Side-chain replacements in a nanobody against a VOC domain protein

The surface this nanobody covers lies toward the C-terminal end of a VOC domain-containing protein from Pseudomonadota, and takes in strands, loops and a little helix. All structures and binding effects here are computed, and none has been measured.

Target: MKNGEQRVPTFNVTRTNHTGITVSNIETSLAFFKDVLGFKATEIFHHKGEMVENLTGVPGAEVKLGFVDMPGHRLELLEYITQDDRKVSDLRNCDPGAFHLALEVDDIDAAVEAVKPSGFVPYSEPQMVPNGNCNVYLRHPDGITIEFQITATQ

Starting nanobody: QVQLVESGGGLVQAGGSLRLSCAVSGRTDDLFGQGWFRQAPGKEREFVAGIRVKSGSTYVADSAKGRFTISRDNAKNSVYLQMDSLKPEDTALYYCAAGFLRKRPSSSRFYLDFYWGQGTQVTVSS

This is the structural model for those sequences.
Amino acid sequence: MKNGEQRVPTFNVTRTNHTGITVSNIETSLAFFKDVLGFKATEIFHHKGEMVENLTGVPGAEVKLGFVDMPGHRLELLEYITQDDRKVSDLRNCDPGAFHLALEVDDIDAAVEAVKPSGFVPYSEPQMVPNGNCNVYLRHPDGITIEFQITATQ
Amino acid sequence: QVQLVESGGGLVQAGGSLRLSCAVSGRTDDLFGQGWFRQAPGKEREFVAGIRVKSGSTYVADSAKGRFTISRDNAKNSVYLQMDSLKPEDTALYYCAAGFLRKRPSSSRFYLDFYWGQGTQVTVSS
Repeated sequence: MKNGEQRVPTFNVTRTNHTGITVSNIETSLAFFKDVLGFKATEIFHHKGEMVENLTGVPGAEVKLGFVDMPGHRLELLEYITQDDRKVSDLRNCDPGAFHLALEVDDIDAAVEAVKPSGFVPYSEPQMVPNGNCNVYLRHPDGITIEFQITATQ
Repeated sequence: QVQLVESGGGLVQAGGSLRLSCAVSGRTDDLFGQGWFRQAPGKEREFVAGIRVKSGSTYVADSAKGRFTISRDNAKNSVYLQMDSLKPEDTALYYCAAGFLRKRPSSSRFYLDFYWGQGTQVTVSS
């Protein structure tokens, strides 16, 4: 391509389907999103066999999975049940590959207190940031990070 | 109808102190936070200090840290900015801001709706 020309992709993304998160225990994680955060959760589905190994790249994989329907997005929670050497992520928020789930809430203080019994630890008190938003990050020992936010308008 | 009225600005010598006040009138039951911004001639409006109503947590910009203190009177919903060790670079129009937690009528989303005062001039002579 000559300078200044933008290549057009050979395919189209037609929608965002879901985000997948591997968790240590699927029952506990579904209950958290359902009972603490108030989202709808599906039943647990169980998959195994060569197709699962090929798809995931995990030898011997047997996977329990379920979905959480949130406003505007679907979350997939997965537990790999045949591996006894699974590692928990220790990525810091500055480390490449780290991500978080950001959820807008109506009461940021209540949201923080509601998730603490499930093991989430806030990095700080909710912060008023220069653009007017109020934000807080919380970390679970399983390596999952959630952000609660109240968004400012103009 | 929410209204913000600032007071306490004026002319002061470098090294001096001023205390800005902001009274909030009208309906305040969903008041989330209050704060101060400033704008010097030819510059963008910048955050100075803020306070959360429910938690009492305070936030002070790096340029003001150690010199300015924000506080509030919970009964009156008044917010104060104590400015000490003033420098000529603190000269600016200071705006009170109040953020209210609102719900959008067409969705379940909540947002912070900010109201602004008219501003009070602070001038620090060298």

Numbering runs sequentially along each chain, without an antibody scheme. Replacements are always in the nanobody, and each design is compared with the working design, the best up to that point.

1. The first replacement is p.Phe114Tyr in CDR3, where the old contacts are unknown because the starting nanobody cannot be placed reliably. The calculation favors it, making this the working design. Tyr114 rests against target Gly132 and Ala152 and hydrogen-bonds to the Gly132 backbone. The added hydroxyl probably gives the ring a polar anchor.

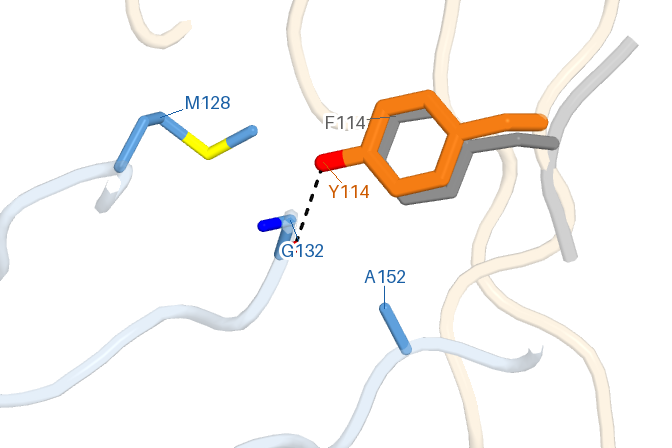
p.Phe114Tyr beside target Met128, Gly132 and Ala152, with the old side chain gray, the new one orange and target residues blue. Only one of the repeated predictions is pictured each time, with dashes for its possible hydrogen bonds; only those that persist from model to model count as bonds in the text.

2. This design combines p.Tyr59Arg in CDR2 with p.Leu101Asp and p.Phe110Pro in CDR3. The old residues lie against target Pro130, Ile150 and Asp106, respectively. It falls far behind in the prediction, and no dependable binding mode emerges. A carboxylate beside nonpolar Ile150 could be costly, as could proline's backbone constraint, but the effects cannot be separated.

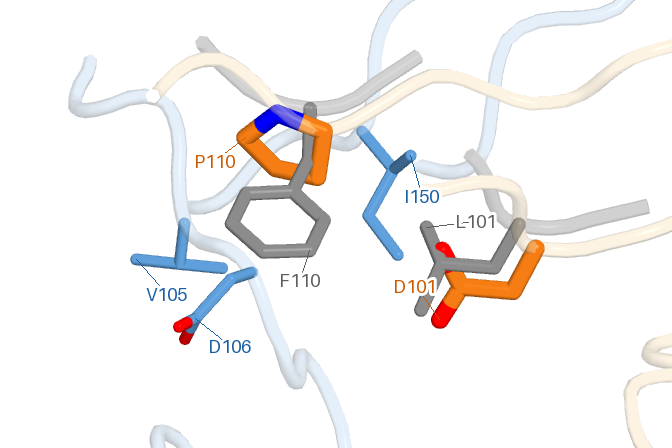
p.Phe110Pro and p.Leu101Asp with target Val105, Asp106 and Ile150.

3. Next come p.Gly33Arg, at a CDR1 position without a stable target contact, and p.Leu101Ile, at the residue touching target Ile150. The pair underperforms badly in silico, leaving the nanobody's placement uncertain. Arginine may not fit where glycine sat, or isoleucine's branching may spoil the fit against Ile150.

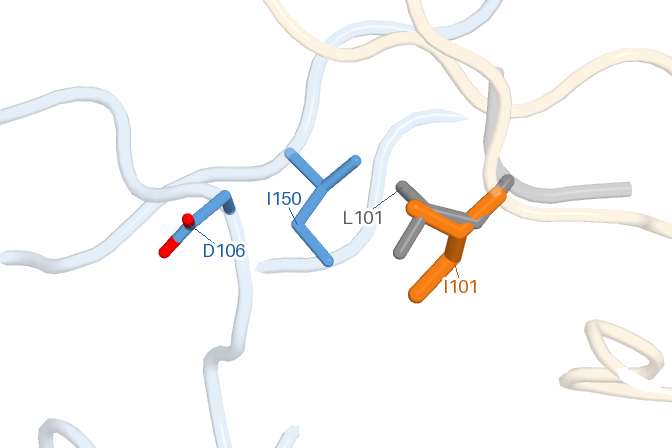
p.Leu101Ile near target Asp106 and Ile150.

4. With p.Tyr59Ser and p.Phe110Ala, the rings touching target Pro130 and Asp106 are removed. This is predicted to strengthen binding and becomes the working design. Ser59 hydrogen-bonds to the target's Met128 backbone, while Ala110 still meets Asp106. Nanobody Lys54 gains a salt bridge to target Asp109, and Lys103 settles against Asp106 and forms another. Smaller side chains may let these charges approach, though neither replacement can be credited alone.

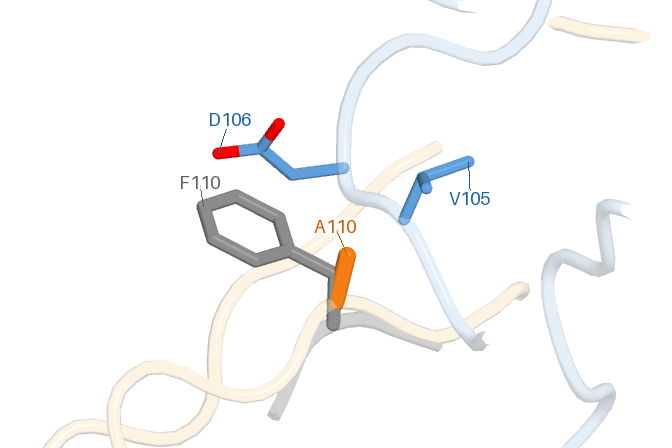
p.Phe110Ala beside target Val105 and Asp106.

5. The replacement p.Phe32Met alters a CDR1 residue nestled among target Ile108, Met128, Cys134 and Ile150. By the model, the result is less likely to bind. Met32 keeps Cys134 and Ile150 but loses the others, and a new contact between nanobody Arg52 and target Pro126 does not compensate. A flexible chain presumably covers this hydrophobic patch less well than a broad ring.

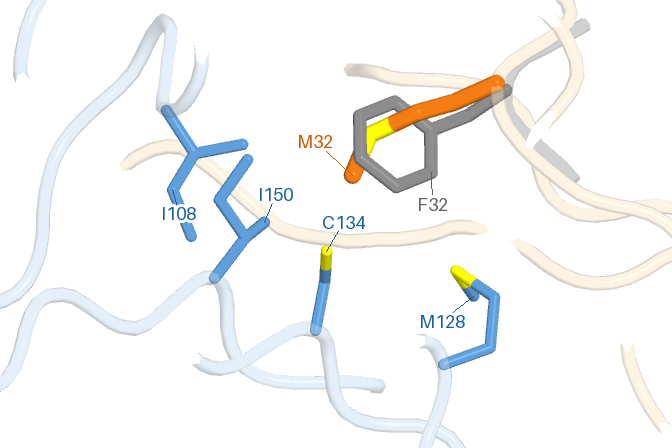
p.Phe32Met among target Ile108, Met128, Cys134 and Ile150.

6. Here p.Ser57Ala accompanies p.Leu112Val. Ser57 grazes target Glu125, Pro126 and Gln127. Leu112 lies against Asn133, Ile150 and Ala152, and its backbone hydrogen-bonds to those of Thr151 and Thr153. The calculation disfavors the pair. Ala57 leans on Glu125, and Val112 keeps the backbone bonds but loses the side-chain packing, suggesting that valine is too short. The bridge from Lys54 to target Asp109 also disappears.

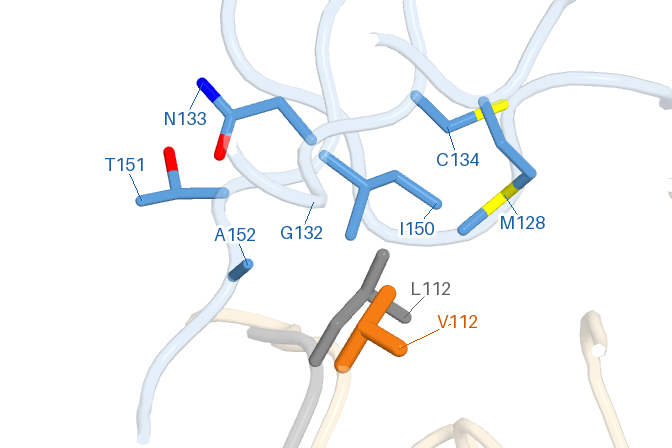
p.Leu112Val with target residues including Asn133, Ile150, Thr151 and Ala152.

7. Both p.Ala110Met and p.Leu112Tyr add bulk, the first against target Asp106 and the second against Asn133, Ile150 and Ala152. Predicted binding weakens greatly, and the model finds no convincing arrangement. Crowding at 112 is plausible, and size alone seems a poorer explanation at 110, which accommodated phenylalanine earlier.

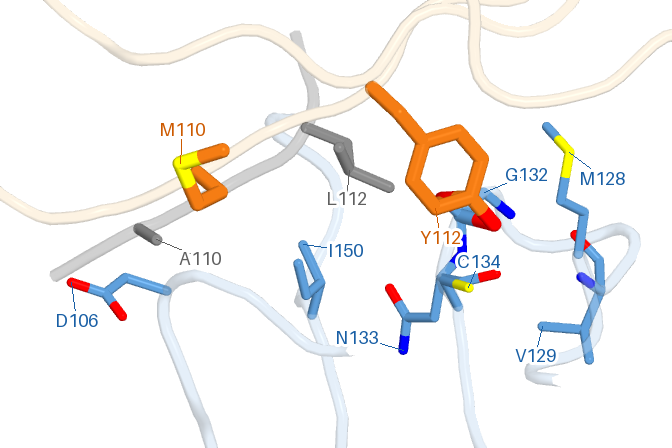
p.Leu112Tyr and p.Ala110Met with target residues including Asp106, Asn133 and Ile150.

8. With p.Phe32Ile, the ring touching target Ile108, Met128, Cys134 and Ile150 becomes a branched aliphatic group. This comes out far behind in the prediction. Ile32 only brushes Met128 and Ile150. Together with the methionine result, this suggests that the patch needs phenylalanine's reach and shape as well as its hydrophobicity.

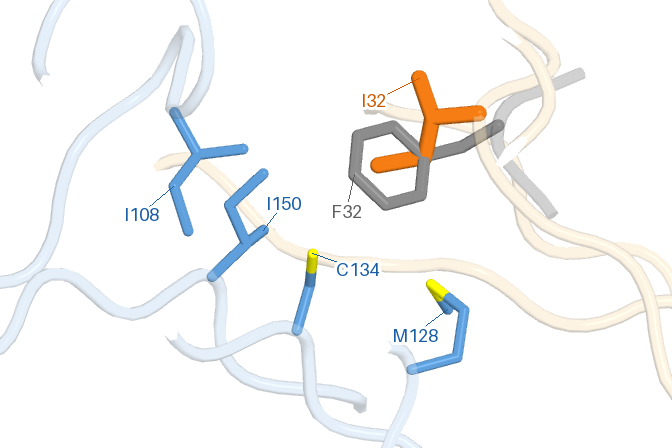
p.Phe32Ile among target Ile108, Met128, Cys134 and Ile150.

9. In CDR2, p.Ile51Ala shortens a residue in marginal contact with target Met128. The design underperforms in silico. Ala51 has no lasting target contact, and the bridge from Lys54 to target Asp109 is lost. Isoleucine may support the shape of CDR2 from within, since its direct contact explains little.

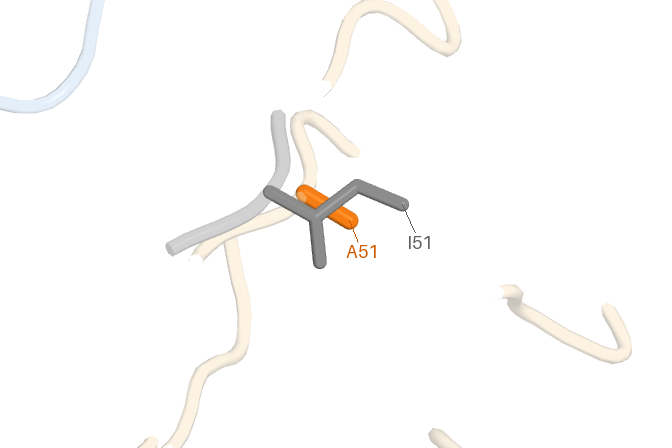
p.Ile51Ala, with no target residue close enough to draw.

10. This design carries p.Gly33Ala, p.Thr58Ala and p.Asp113Glu. Gly33 now skims target Met128, Thr58 has no regular partner, and Asp113 skims Thr153. The prediction is about level, so the working design stays. Ala33 rests on Met128, Ala58 grazes Gln127 and Ser59 gains a hydrogen bond to Gln127. Glu113 leaves the target and Leu112 loses Asn133, so gains and losses may cancel.

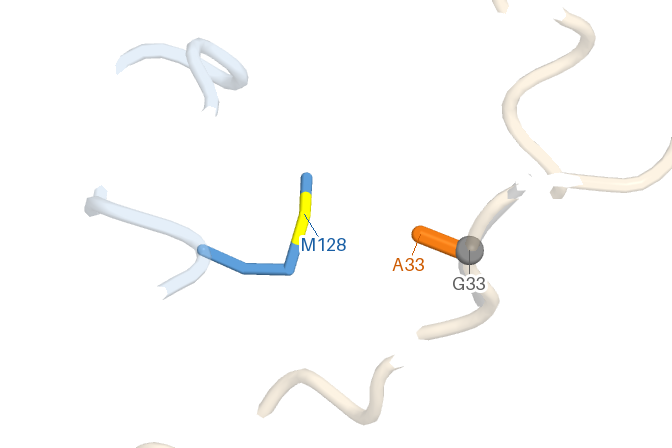
p.Gly33Ala beside target Met128.

11. Within CDR3, p.Arg104Asp, p.Ser108Gly and p.Asp113Glu are combined. Arg104 and Asp113 lightly touch target Thr153, while Ser108 has no consistent contact. The combination comes out ahead in the prediction and becomes the working design. Of the new residues, only Glu113 reaches the target, grazing Thr153. Lys54 loses its bridge to target Asp109, Lys103 its packing on Asp106, and Leu112 its contact with Asn133. The contacts do not explain the gain.

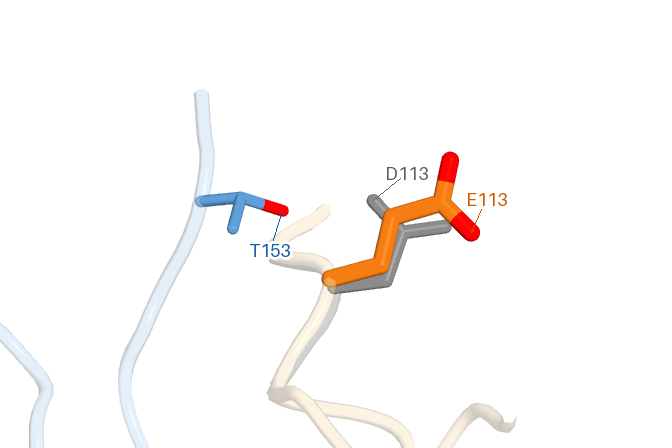
p.Asp113Glu near target Thr153.

12. The replacements p.Arg52Asn and p.Arg109Lys change arginines that form salt bridges with target Asp109 and Glu104, respectively. Arg52 also lies along Met128 and Cys134. The calculation strongly disfavors this design and cannot place it with confidence. Asparagine lacks both charge and reach, making it the likelier cause, but lysine may also substitute poorly for arginine's broad guanidinium group.

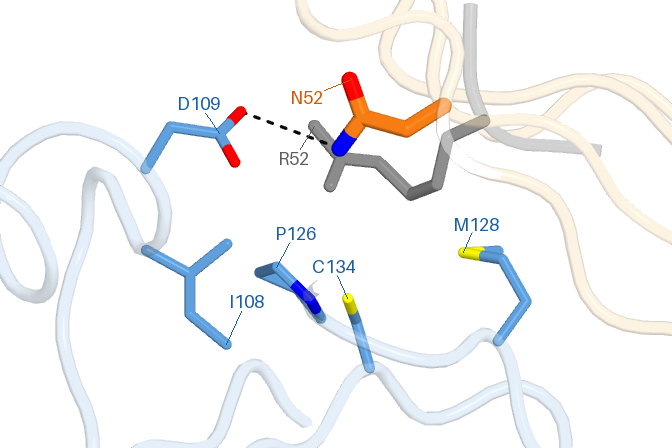
p.Arg52Asn with target Ile108, Asp109, Pro126, Met128 and Cys134.

13. With p.Ser107Thr, a methyl group is added at a CDR3 position that has no stable target contact. Predicted binding is essentially unchanged, and the replacement is not kept. Thr107 also stays clear of the target. The bridge from Lys54 to target Asp109 returns, which suggests that it is not decisive.

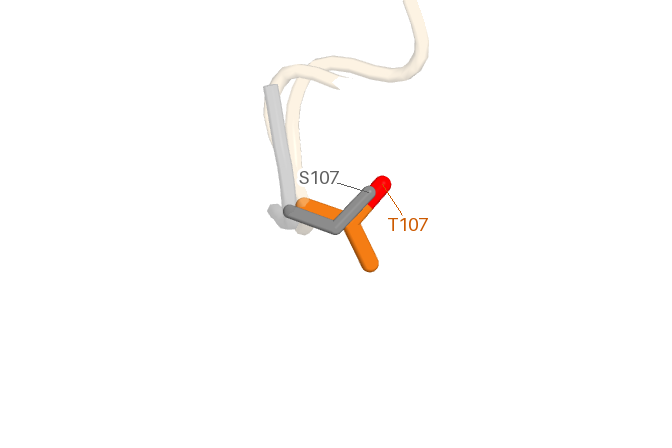
p.Ser107Thr, with no target residue near enough to show.

14. This design joins p.Ser59Lys, p.Leu112Tyr and p.Tyr114Ile. Ser59 bonds to the target's Met128 backbone, Leu112 touches Ile150 and Ala152 and pairs with the Thr151 and Thr153 backbone, and Tyr114 holds Gly132 and Ala152. By the model it is much less likely to bind, with no trustworthy orientation. Tyr112 is again a suspect, though never tested alone, and isoleucine lacks the ring and hydroxyl of Tyr114.

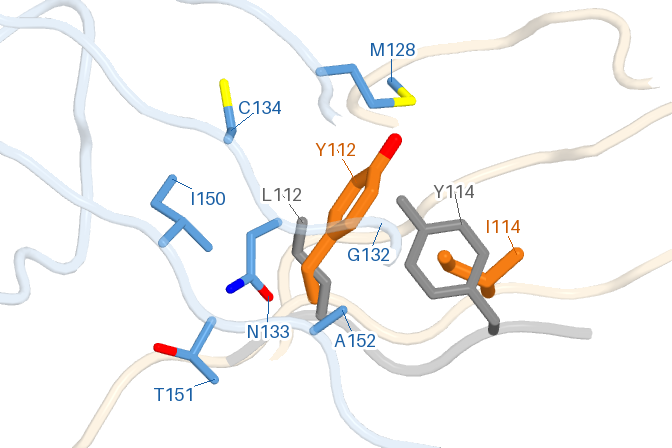
p.Leu112Tyr and p.Tyr114Ile with target residues including Gly132, Ile150 and Ala152.

15. Next, p.Ser59Arg, p.Glu113Asp and p.Tyr114Lys alter the residues that meet the target's Met128 backbone, Thr153, and Gly132 with Ala152, respectively. The set is predicted to weaken binding. Arg59 lies on Pro130, Asp113 still grazes Thr153, and Lys114 hydrogen-bonds to the Asn131 backbone and, through its own backbone, to Thr153. Arg52 gains a bond to the target's Pro126 backbone, and Leu112 reaches Met128. These contacts apparently do not make up for those of serine and tyrosine.

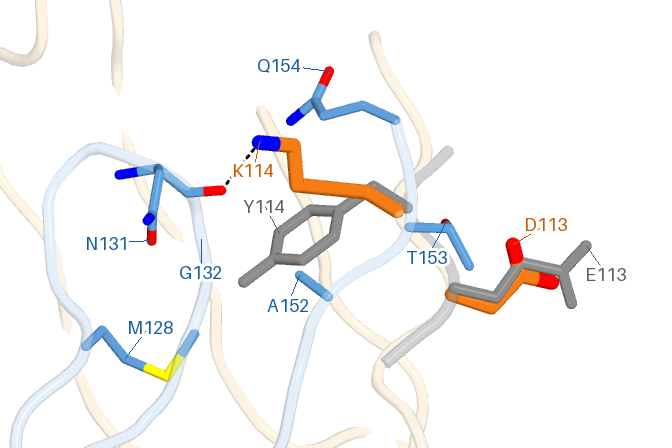
p.Tyr114Lys and p.Glu113Asp with target residues including Asn131, Gly132, Ala152 and Thr153.

16. Here p.Ser59Tyr is paired with p.Tyr111His. Ser59 bonds to the target's Met128 backbone, and Tyr111 rests on Thr153. The design comes out behind in the prediction. Tyr59 lies against Met128 and bonds to the Pro126 backbone instead, while His111 keeps Thr153. Either the bulk at 59 or the smaller, more polar ring at 111 could be responsible.

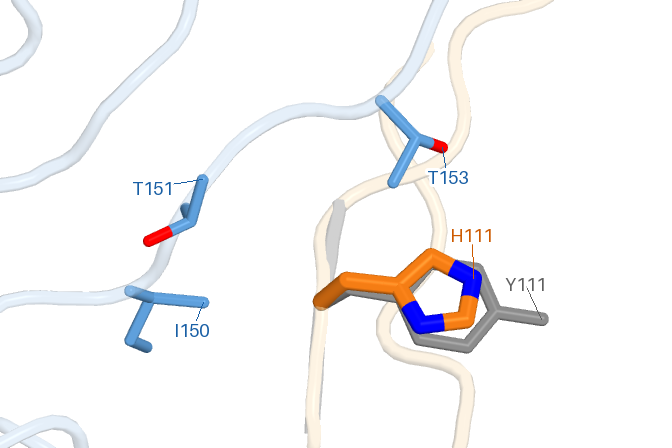
p.Tyr111His near target Ile150, Thr151 and Thr153.

The best overall is design 11, which carries p.Tyr59Ser, p.Arg104Asp, p.Ser108Gly, p.Phe110Ala, p.Asp113Glu and p.Phe114Tyr. It far outperforms the start in silico, although its predicted interface is only moderately confident.

Final nanobody: QVQLVESGGGLVQAGGSLRLSCAVSGRTDDLFGQGWFRQAPGKEREFVAGIRVKSGSTSVADSAKGRFTISRDNAKNSVYLQMDSLKPEDTALYYCAAGFLRKDPSSGRAYLEYYWGQGTQVTVSS

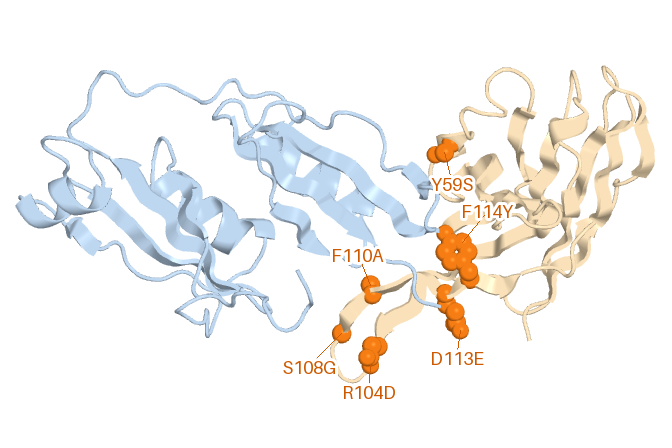
The whole final complex, with the target pale blue, the nanobody pale orange and side chains that differ from the start as orange spheres.

The predictions favor a hydrophobic center with charged and polar anchors around it. The clearest preferences are nanobody Phe32, covering target Ile108, Met128, Cys134 and Ile150, and Tyr114, bonding to the Gly132 backbone. Leucines at 101 and 112 meet target Ile150, with the backbone of 112 pairing with Thr151 and Thr153. Tyr111 rests on target Thr153, and framework Phe47 on Pro130.

The target's acidic Asp109, Asp106 and Glu104 take long, positive side chains, supplied by nanobody Arg52, Lys103 and Arg109, respectively. Small Ser59 and Ala110 are favored as a pair.

The calculations argue against methionine or isoleucine at nanobody position 32 and alanine at 51. With less certainty, because these changes came in groups, they also discourage replacing Leu101, Leu112, Tyr114 or the bridging arginines, and putting large side chains at 33 or 59.